# Shaping a minibinder against a DUF3168 domain-containing protein

The target is a DUF3168 domain-containing protein from Rhodospirillales: MSPDASLAVQGAVFALLAADSGLGALIGPRLHDRRPEGAGFPHVVIGEASCLPDDSCTRAGQVHVLTLHAWSRYRGRAEAKRILAAMTAALHRQVPVLGGAHACVQARVTYGAVLDDGDGVTTHGVLRLRVVTEAITPHTT

The starting binder is: SRRMTEEEEDIANFPIDALGPKGAKLLAAIRAGDRDRAIELMRKYLAGADDPEDREERERQLRTFLAFYDWYRANH

Co-folded model of the target and the binder:
């Protein structure tokens, strides 16, 4: 049992996104936890993550902040906006099951924006997710 | 001592570090205290400049960024 929930959180976020039919209709299988060389468009990358202890918790708890990126080359901005909306629907206020002895207490989207990438063809969506976790009683002690 | 509110925490977690070269230029303007430059850059980077359908969303995004600007200046 890991005292740090970061891997469980990343796995749960990946699983929620991979299972979401609305997102799947937009990006197909192009969901990555590390951007592959020559990635096809559109795609989503689960990017930067950090965590800190939750000082208000009487059990071992953490606050996780994750950044998700969407990259689109559709004419206009509609595809990137739809991808951000689908990710938000899949993640915001969801309480995913985490593996092991961790519980998700809260997950909420705290930021989302669509930016022009500067090459005239690529649109970059950025979404930030805040996840609160706490330890639960181990099932294998 | 003072604990950050949830709203303040969200402001502090603006994804300046996740915007690549754009983030670096925005942060440089913030550190310089050049508010007009920061606004100019952020408006430039937000997609769909001058698209009426997205104007309100872009203004919300600019206000979100400027809350981070103010927080950063107050805490650094």
């Amino acid at each position: 049992m890991s005292p740090d929930a970061s891997l469980a959180v990343q796995g749960a976020v990946f699983a929620l996104l991979a299972a979401d039919s609305g997102l799947g209709a937009l990006i197909g299988p192009r969901l990555h936890d590390r951007r592959p060389e020559g990635a096809g468009f559109p795609h989503v990358v689960i990017g930067e993550a950090s965590c800190l202890p939750d000082d208000s918790c009487t059990r071992a708890g953490q606050v996780h902040v994750l950044t998700l990126h969407a990259w689109s080359r559709y004419r206009g901005r509609a595809e990137a906006k739809r991808i951000l909306a689908a990710m938000t629907a899949a993640l915001h206020r969801q309480v995913p099951v985490l593996g092991g002895a961790h519980a998700c207490v809260q997950a909420r989207v705290t930021y989302g924006a669509v930016l022009d990438d500067g090459d005239g063809v690529t649109t970059h969506g950025v979404l930030r997710l805040r996840v609160v976790t706490e330890a639960i009683t181990p099932h294998t002690t | 001592s003072r604990r950050m509110t949830e709203e303040e925490e969200d402001i502090a977690n603006f994804p300046i570090d996740a915007l690549g070269p754009k983030g670096a230029k925005l942060l440089a303007a913030i550190r310089a205290g050049d508010r007009d430059r920061a606004i100019e850059l952020m408006r430039k980077y937000l997609a769909g400049a001058d698209d009426p359908e997205d104007r309100e969303e872009r203004e919300r995004q600019l206000r979100t960024f400027l809350a981070f600007y103010d927080w950063y200046r107050a805490n650094h």

Every structure and binding outcome here comes from prediction, and none from measurement.

## The loops facing target Tyr111 and Val114

Binder Phe14 and Pro15 rest on target Tyr111, the proline also meeting target Val126 and Arg128, while binder Arg3 and Leu46 only graze the surface. Would Arg3→His, Phe14→Leu, Pro15→Val and Leu46→Ile be a step backward? Yes, predicted binding worsens sharply. No reliable bound arrangement emerges. Disturbed packing around target Tyr111 is a plausible cause, but four mutations share the suspicion.

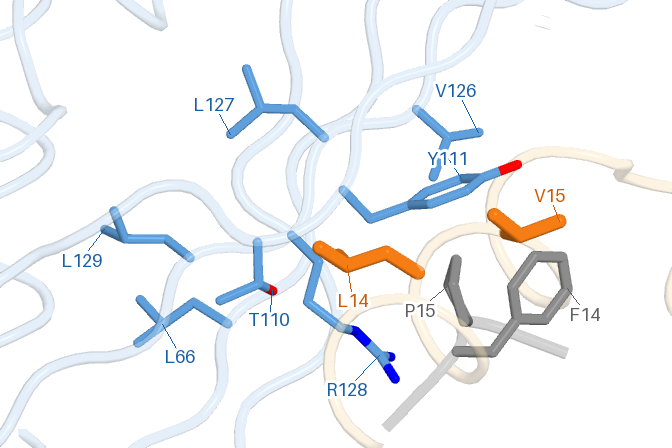
Pro15→Val and Phe14→Leu are laid onto the earlier pose, with old side chains gray, new ones orange, and target residues, including Tyr111, Val126 and Arg128, blue. These views use one predicted model apiece and draw its polar contacts as dashes; the description keeps to bonds found in a majority of the models.

Binder Asn13 hydrogen-bonds to target Arg128, Lys22 pairs with target Asp117, Ala47 bonds to the backbone of target Val114, and Gln61 bonds to target Tyr111 and Gly112. Would you expect Asn13→Phe, Lys22→Asn, Ala47→Gly and Gln61→Asp to loosen the hold? No, the modelled hold is about the same. The last three positions shed contacts, but Phe13 meets target Val65, and salt bridges form elsewhere with target Arg77 and Lys81, perhaps compensating.

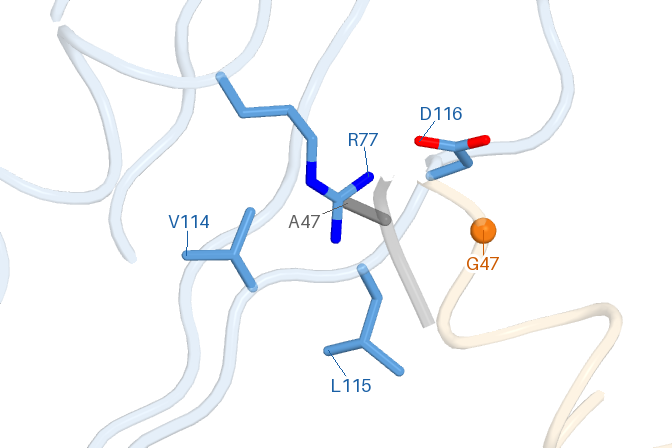
Ala47→Gly is shown beside target Arg77, Val114 and Leu115.

Return to the starting design, with those original contacts and Pro15 against target Tyr111. Would Asn13→Phe, Pro15→Ile, Lys22→Asn and Gln61→Asn be expected to raise or lower binding? Lower it greatly, most likely. The binder cannot be placed with confidence. Two of these mutations appear in the previous, tolerated variant, which points tentatively to position 15 or 61.

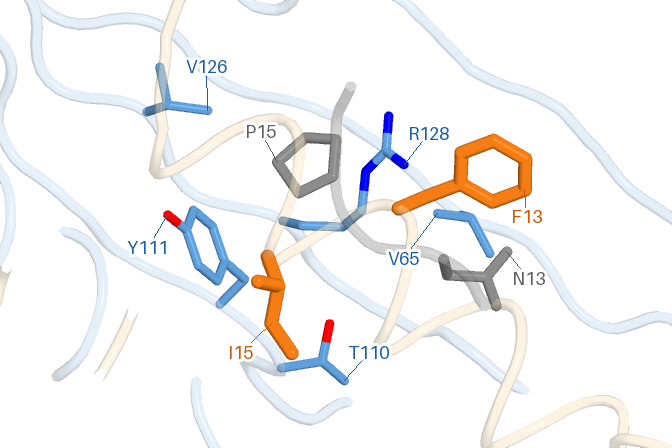
Asn13→Phe and Pro15→Ile are laid onto the earlier pose near target Val65, Tyr111 and Arg128.

## Around target Lys81 and Arg128

Asp54, in the binder's fourth helix, forms a salt bridge with target Lys81. How does Asp54→Ala look for binding? Poor; predicted binding deteriorates. Alanine makes no lasting contact, and a new bridge from binder Arg3 to the target's own Asp54 apparently cannot compensate. The target lysine seems to want a polar partner.

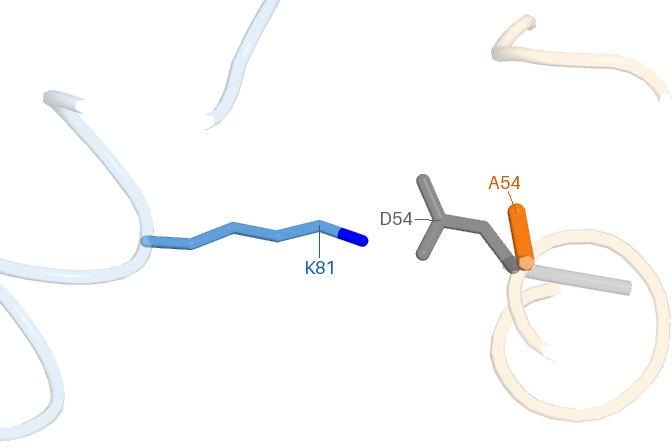
Binder Asp54→Ala is shown with target Lys81.

Pro15, in the loop after the binder's first helix, nestles among target Tyr111, Val126 and Arg128. Would Pro15→Ala alone be a step backward? Yes, computed binding worsens drastically. No convincing docked position remains. Proline's ring probably both fills this spot and holds the loop in shape, so its loss could explain both earlier collapses.

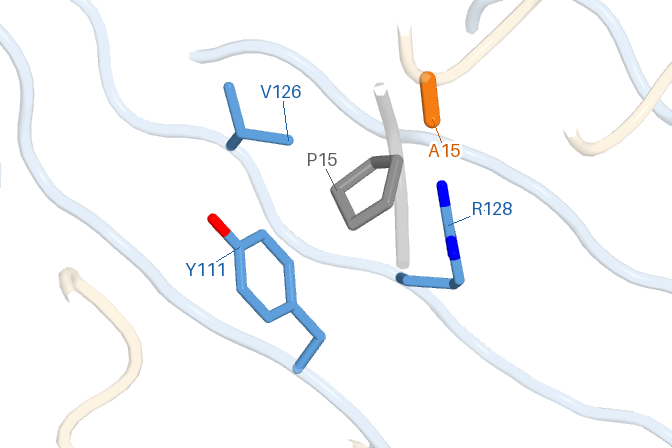
Pro15→Ala is shown with target Tyr111, Val126 and Arg128.

Binder Arg3 brushes target Asp55 and Ser56, while binder Asp17 pairs with target Arg128. Would you expect Arg3→Met and Asp17→Glu to loosen the hold? No, the predicted hold is essentially unchanged, and the starting design stays. Met3 hardly reaches the target and Glu17 keeps the salt bridge, suggesting that either acid serves.

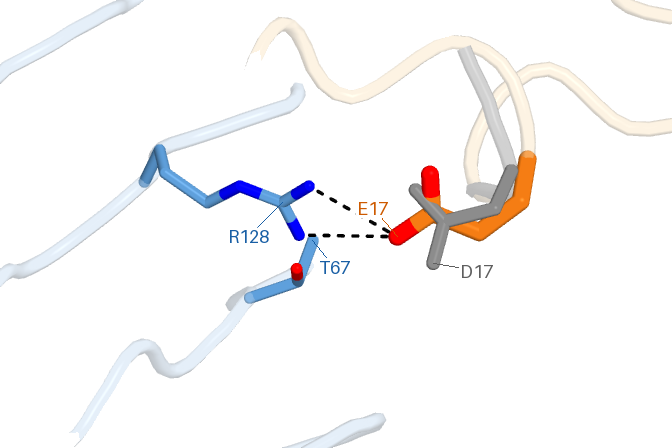
Asp17→Glu is shown near target Thr67 and Arg128.

## The target strand from Tyr111 to Asp116

Binder Ala47 lies against target Arg77, Val114 and Leu115, and Thr64, in the fourth helix, against target Tyr111. Would Ala47→Gln and Thr64→Ile be expected to raise or lower binding? Raise it, most likely, making this the best design so far. Gln47 has only a backbone hydrogen bond with target Arg77, and Ile64 just skims the tyrosine. Binder Asn13 and Lys22 gain bonds to target Thr110 and His124, respectively, but first-helix salt bridges disappear. The contacts do not readily explain the gain.

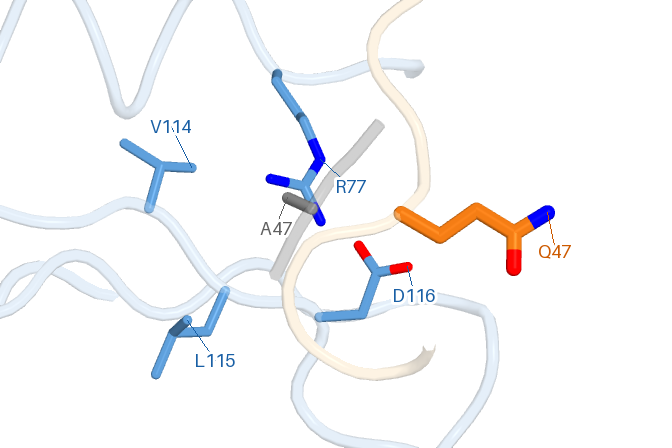
Ala47→Gln is shown beside target Arg77, Val114 and Leu115.

In this new design, binder Leu19 sits on target Leu115 and Val126, and binder Asp54 still pairs with target Lys81. How do Leu19→Ile and Asp54→Gln look? Poor; modelled binding declines. Ile19 keeps the same partners, Gln54 only grazes target Arg77 and Lys81, and binder Asn13 leaves target Thr110. The faded lysine contact or isoleucine's different branching could be responsible.

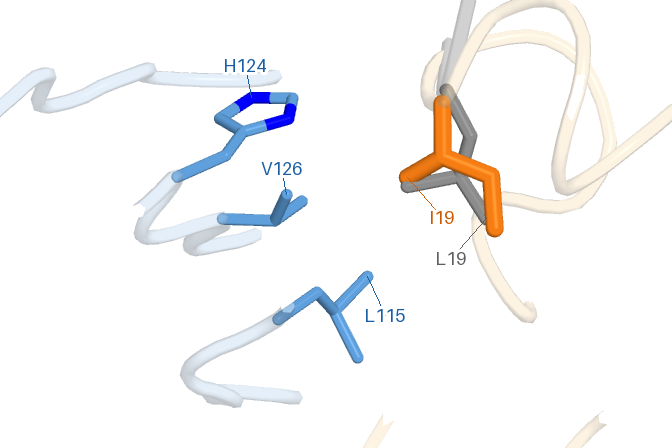
Leu19→Ile is shown with target Leu115, His124 and Val126.

## The first helix and the target's arginines

Binder Asn13 touches and hydrogen-bonds to target Thr110. Would Asn13→Asp be a step backward? No, a predicted step forward, and the mutation is kept. Asp13 retains that bond, meets target Val65, makes a backbone hydrogen bond with target Arg128 and forms a salt bridge with target Arg130. Binder Glu6 also gains bridges to target Arg93 and Arg108. Adding negative charge without bulk probably suits this arginine-rich patch.

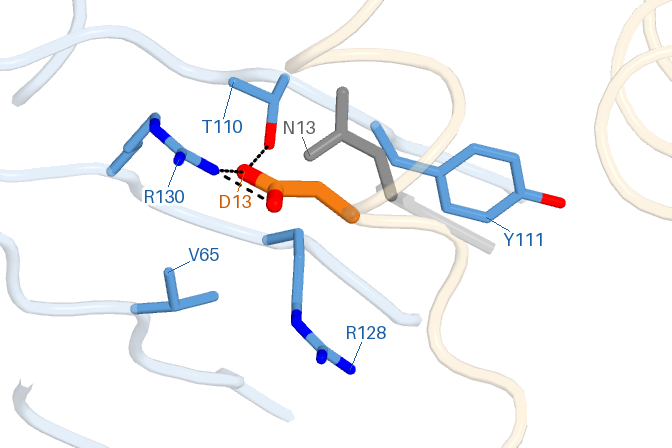
Asn13→Asp is shown among target Val65, Thr110, Arg128 and Arg130.

One helical turn away, binder Glu9 bridges to both target Arg108 and Arg130. Would you expect Glu9→Asp to loosen the hold? Yes, the computed hold loosens. Asp9 keeps target Arg130 but loses Arg108. With the same charge on a chain one carbon shorter, the likely problem is reach.

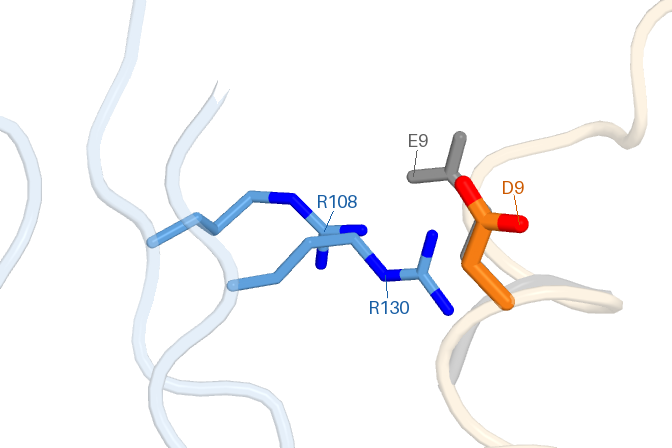
Glu9→Asp is shown with target Arg108 and Arg130.

Binder Glu9 therefore still spans both arginines, Gln47 bonds with target Arg77, and binder Ala12 and Leu62 have no stable partners on the target. Would Glu9→Gln, Ala12→Gln, Gln47→Ala and Leu62→Ile be expected to raise or lower binding? Raise it, most likely, and all four carry forward. Gln9 hydrogen-bonds to target Arg108, Ala47 recovers its packing and its backbone bond to target Val114, and binder Asp51 and Asp54 gain bridges to target Arg77. Gln12 and Ile62 stay uninvolved at the interface. A better-seated loop around Ala47 may help, though no mutation is isolated.

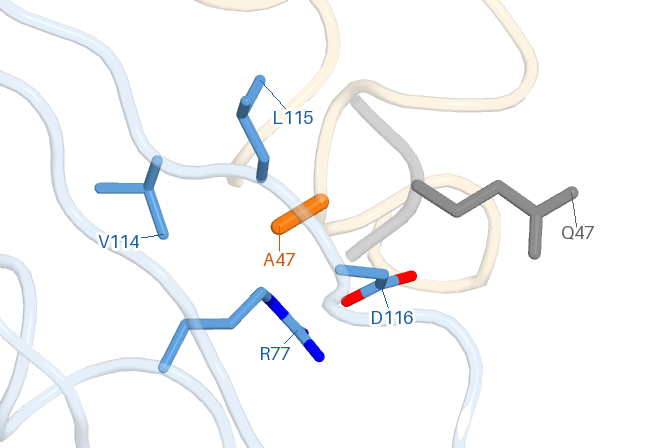
Gln47→Ala is shown beside target Arg77, Val114 and Leu115.

## The surface around target Tyr111, Ala113 and Leu115

Binder Asp54 now pairs with target Arg77 and Lys81, while Gln61 hydrogen-bonds to target Tyr111 and the Gly112 backbone. How do Asp54→Glu and Gln61→Phe look? Very poor; predicted binding deteriorates steeply. Glu54 keeps both bridges, but Phe61 rests only on target Ala113, and binder Asp13 leaves target Thr110. Since an earlier variant with Asp61 tolerates losing the glutamine's bonds, the ring's bulk may matter more than their absence.

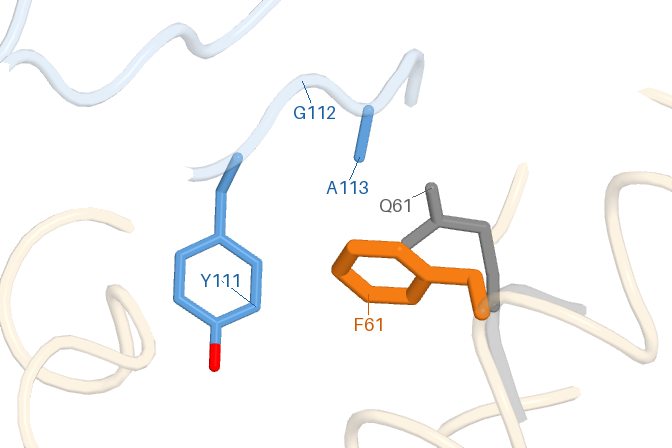
Gln61→Phe is shown with target Tyr111, Gly112 and Ala113.

Binder Phe14 leans on target Tyr111, and Leu19 on target Leu115 and Val126. Would Phe14→Tyr and Leu19→Phe be a step backward? Yes, modelled binding worsens greatly. Both new rings add contacts with target Tyr111, yet binder Asp13 again loses target Thr110. The larger side chains may nudge the first helix out of place.

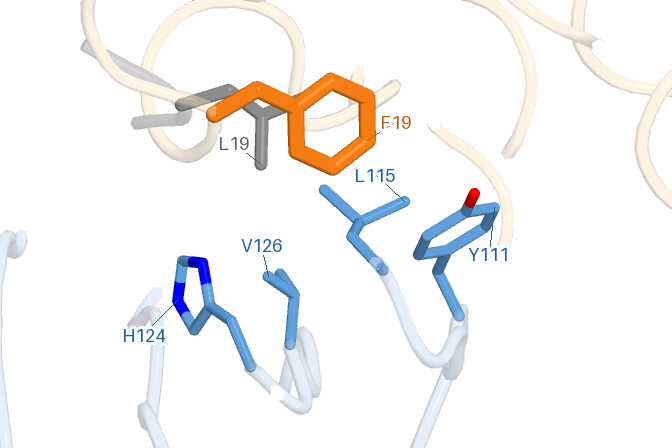
Leu19→Phe is shown among target Tyr111, Leu115 and Val126.

Binder Glu6 pairs with target Arg93 and Arg108, Phe14 touches target Tyr111, Leu46 skims target Leu115, and Asp51 pairs with target Arg77. Would you expect Glu6→Ala, Phe14→Tyr, Leu46→Phe and Asp51→Glu to loosen the hold? Yes, the predicted hold loosens severely. Tyr14 stays on the tyrosine and Phe46 settles against target Ala113 and Leu115, but positions 6 and 51 lose their bridges, and binder Ala47 lets go of target Val114. Those losses probably outweigh the added packing.

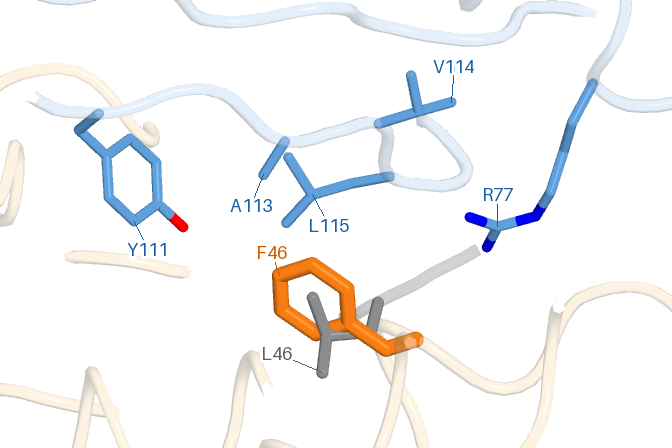
Leu46→Phe is shown near target Ala113, Val114 and Leu115.

## From the binder's N-terminus to the loop on target Val126

Binder Arg3 makes only glancing contact with the target's Asp54 and Ser56. Relative to the best design so far, would Arg3→Leu be expected to raise or lower binding? Neither; it would likely leave binding about the same, so it is not kept. Leu3 finds no regular partner, suggesting that this position contributes little.

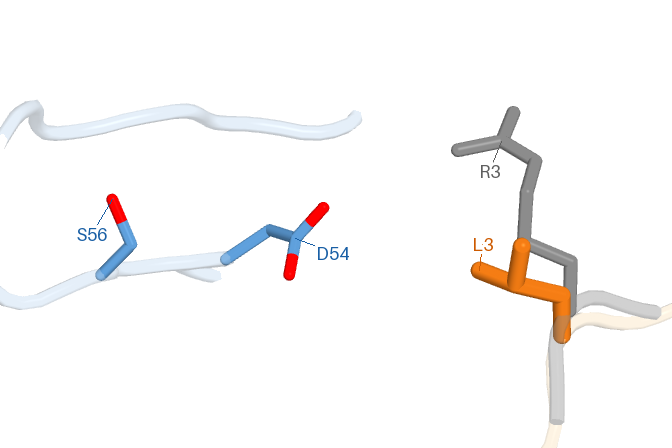
Arg3→Leu is shown near the target's Asp54 and Ser56.

Binder Pro15 still sits among target Tyr111, Val126 and Arg128. How does Pro15→Met look? Very poor; computed binding falls a long way. The binder shifts, Met15 has no sustained contact, and binder Glu6 and Gln9 lose interactions with target arginines. A flexible hydrophobic chain apparently cannot replace the compact, rigid ring.

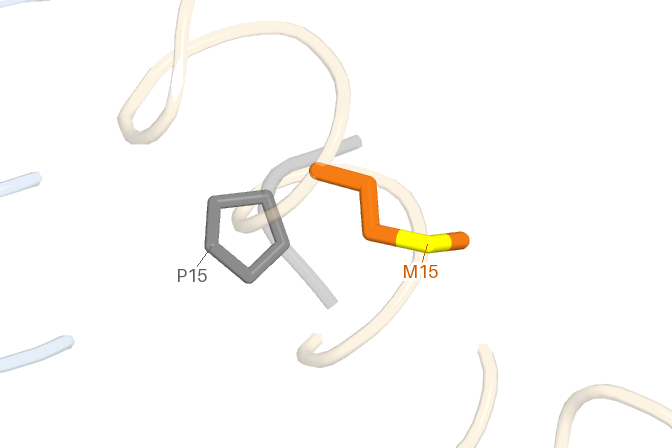
Pro15→Met is shown with the old binder laid onto the new pose and no target residue close enough to draw.

## The basic patches at target Arg108 and Lys81

Binder Gln9 hydrogen-bonds to target Arg108 and lies against target Arg130. Would Gln9→Glu be a step backward? No, the prediction is more like standing still, and glutamine stays. Glu9 reaches both arginines, trading the hydrogen bond for a salt bridge. Taken with the Asp9 variant, this suggests that length matters more than charge here.

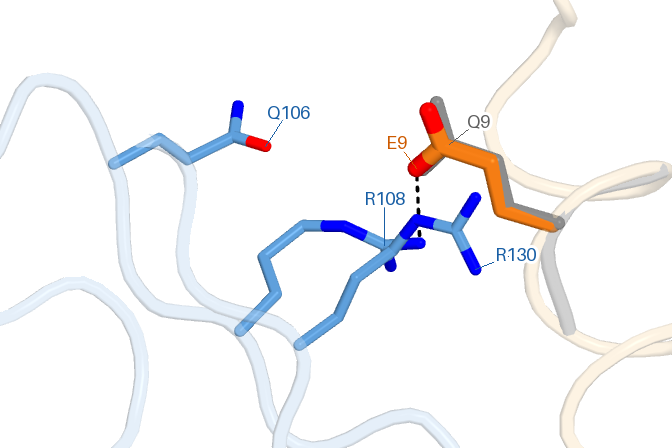
Gln9→Glu is shown with target Gln106, Arg108 and Arg130.

Binder Arg3 brushes target Ser56, and binder Asp54 bridges to target Arg77 and Lys81. Would you expect Arg3→Gln and Asp54→Gln to loosen the hold? No, the modelled hold is much the same, and neither is adopted. Gln3 rests on target Ser56 and Gln54 hydrogen-bonds to target Lys81, although positions 51 and 54 lose their bridges to target Arg77. A neutral bond to the lysine may suffice, something the earlier Gln54 variant lacks.

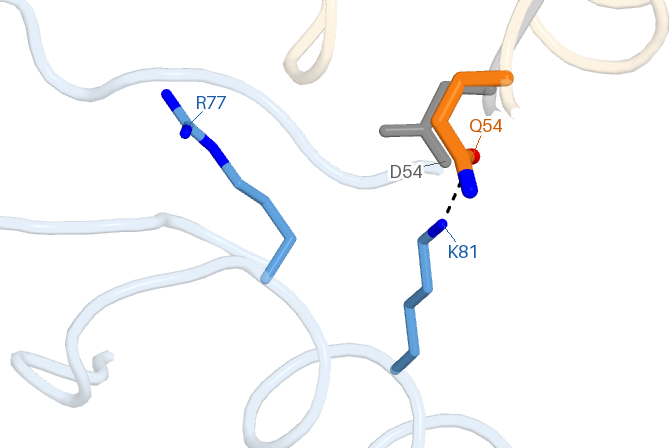
Binder Asp54→Gln is shown with target Arg77 and Lys81.

## The whole interface

The best design overall carries Glu9→Gln, Ala12→Gln, Asn13→Asp, Leu62→Ile and Thr64→Ile, and is predicted to bind far better than the start. Its sequence is: SRRMTEEEQDIQDFPIDALGPKGAKLLAAIRAGDRDRAIELMRKYLAGADDPEDREERERQIRIFLAFYDWYRANH

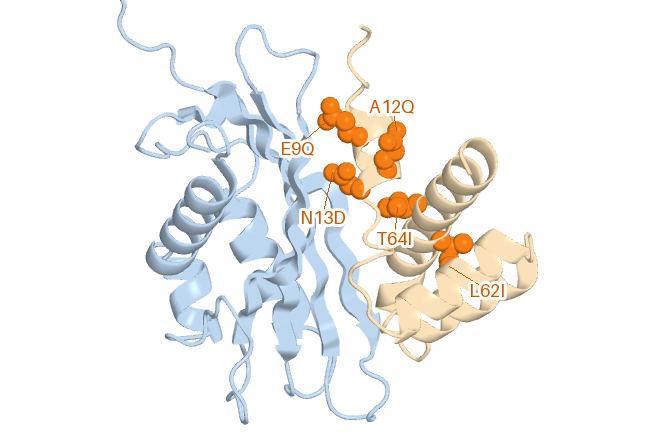
The final complex shows the target pale blue, the binder pale orange, and side chains that differ from the start as orange spheres.

What, then, does this target want? The predictions favor an acidic, polar first helix facing its arginines: binder Glu6 and Asp10, a side chain as long as glutamine or glutamate at 9, and Asp13, the one improvement traced to a single mutation. They also favor an acid at 17 for target Arg128, and a polar group at binder position 54 that engages target Lys81.

Across the target's strands, the favored binder keeps Pro15 above all, with Phe14 and Leu19 packing nearby, Ala47 bonded to the backbone of target Val114, and Gln61 bonded to target Tyr111. Binder position 3 appears permissive. The predictions argue against replacing the proline, shortening position 9 or putting alanine at 54. They also disfavor the variants with tyrosine at 14 or phenylalanine at 19, 46 or 61, although each of those appears only alongside other mutations.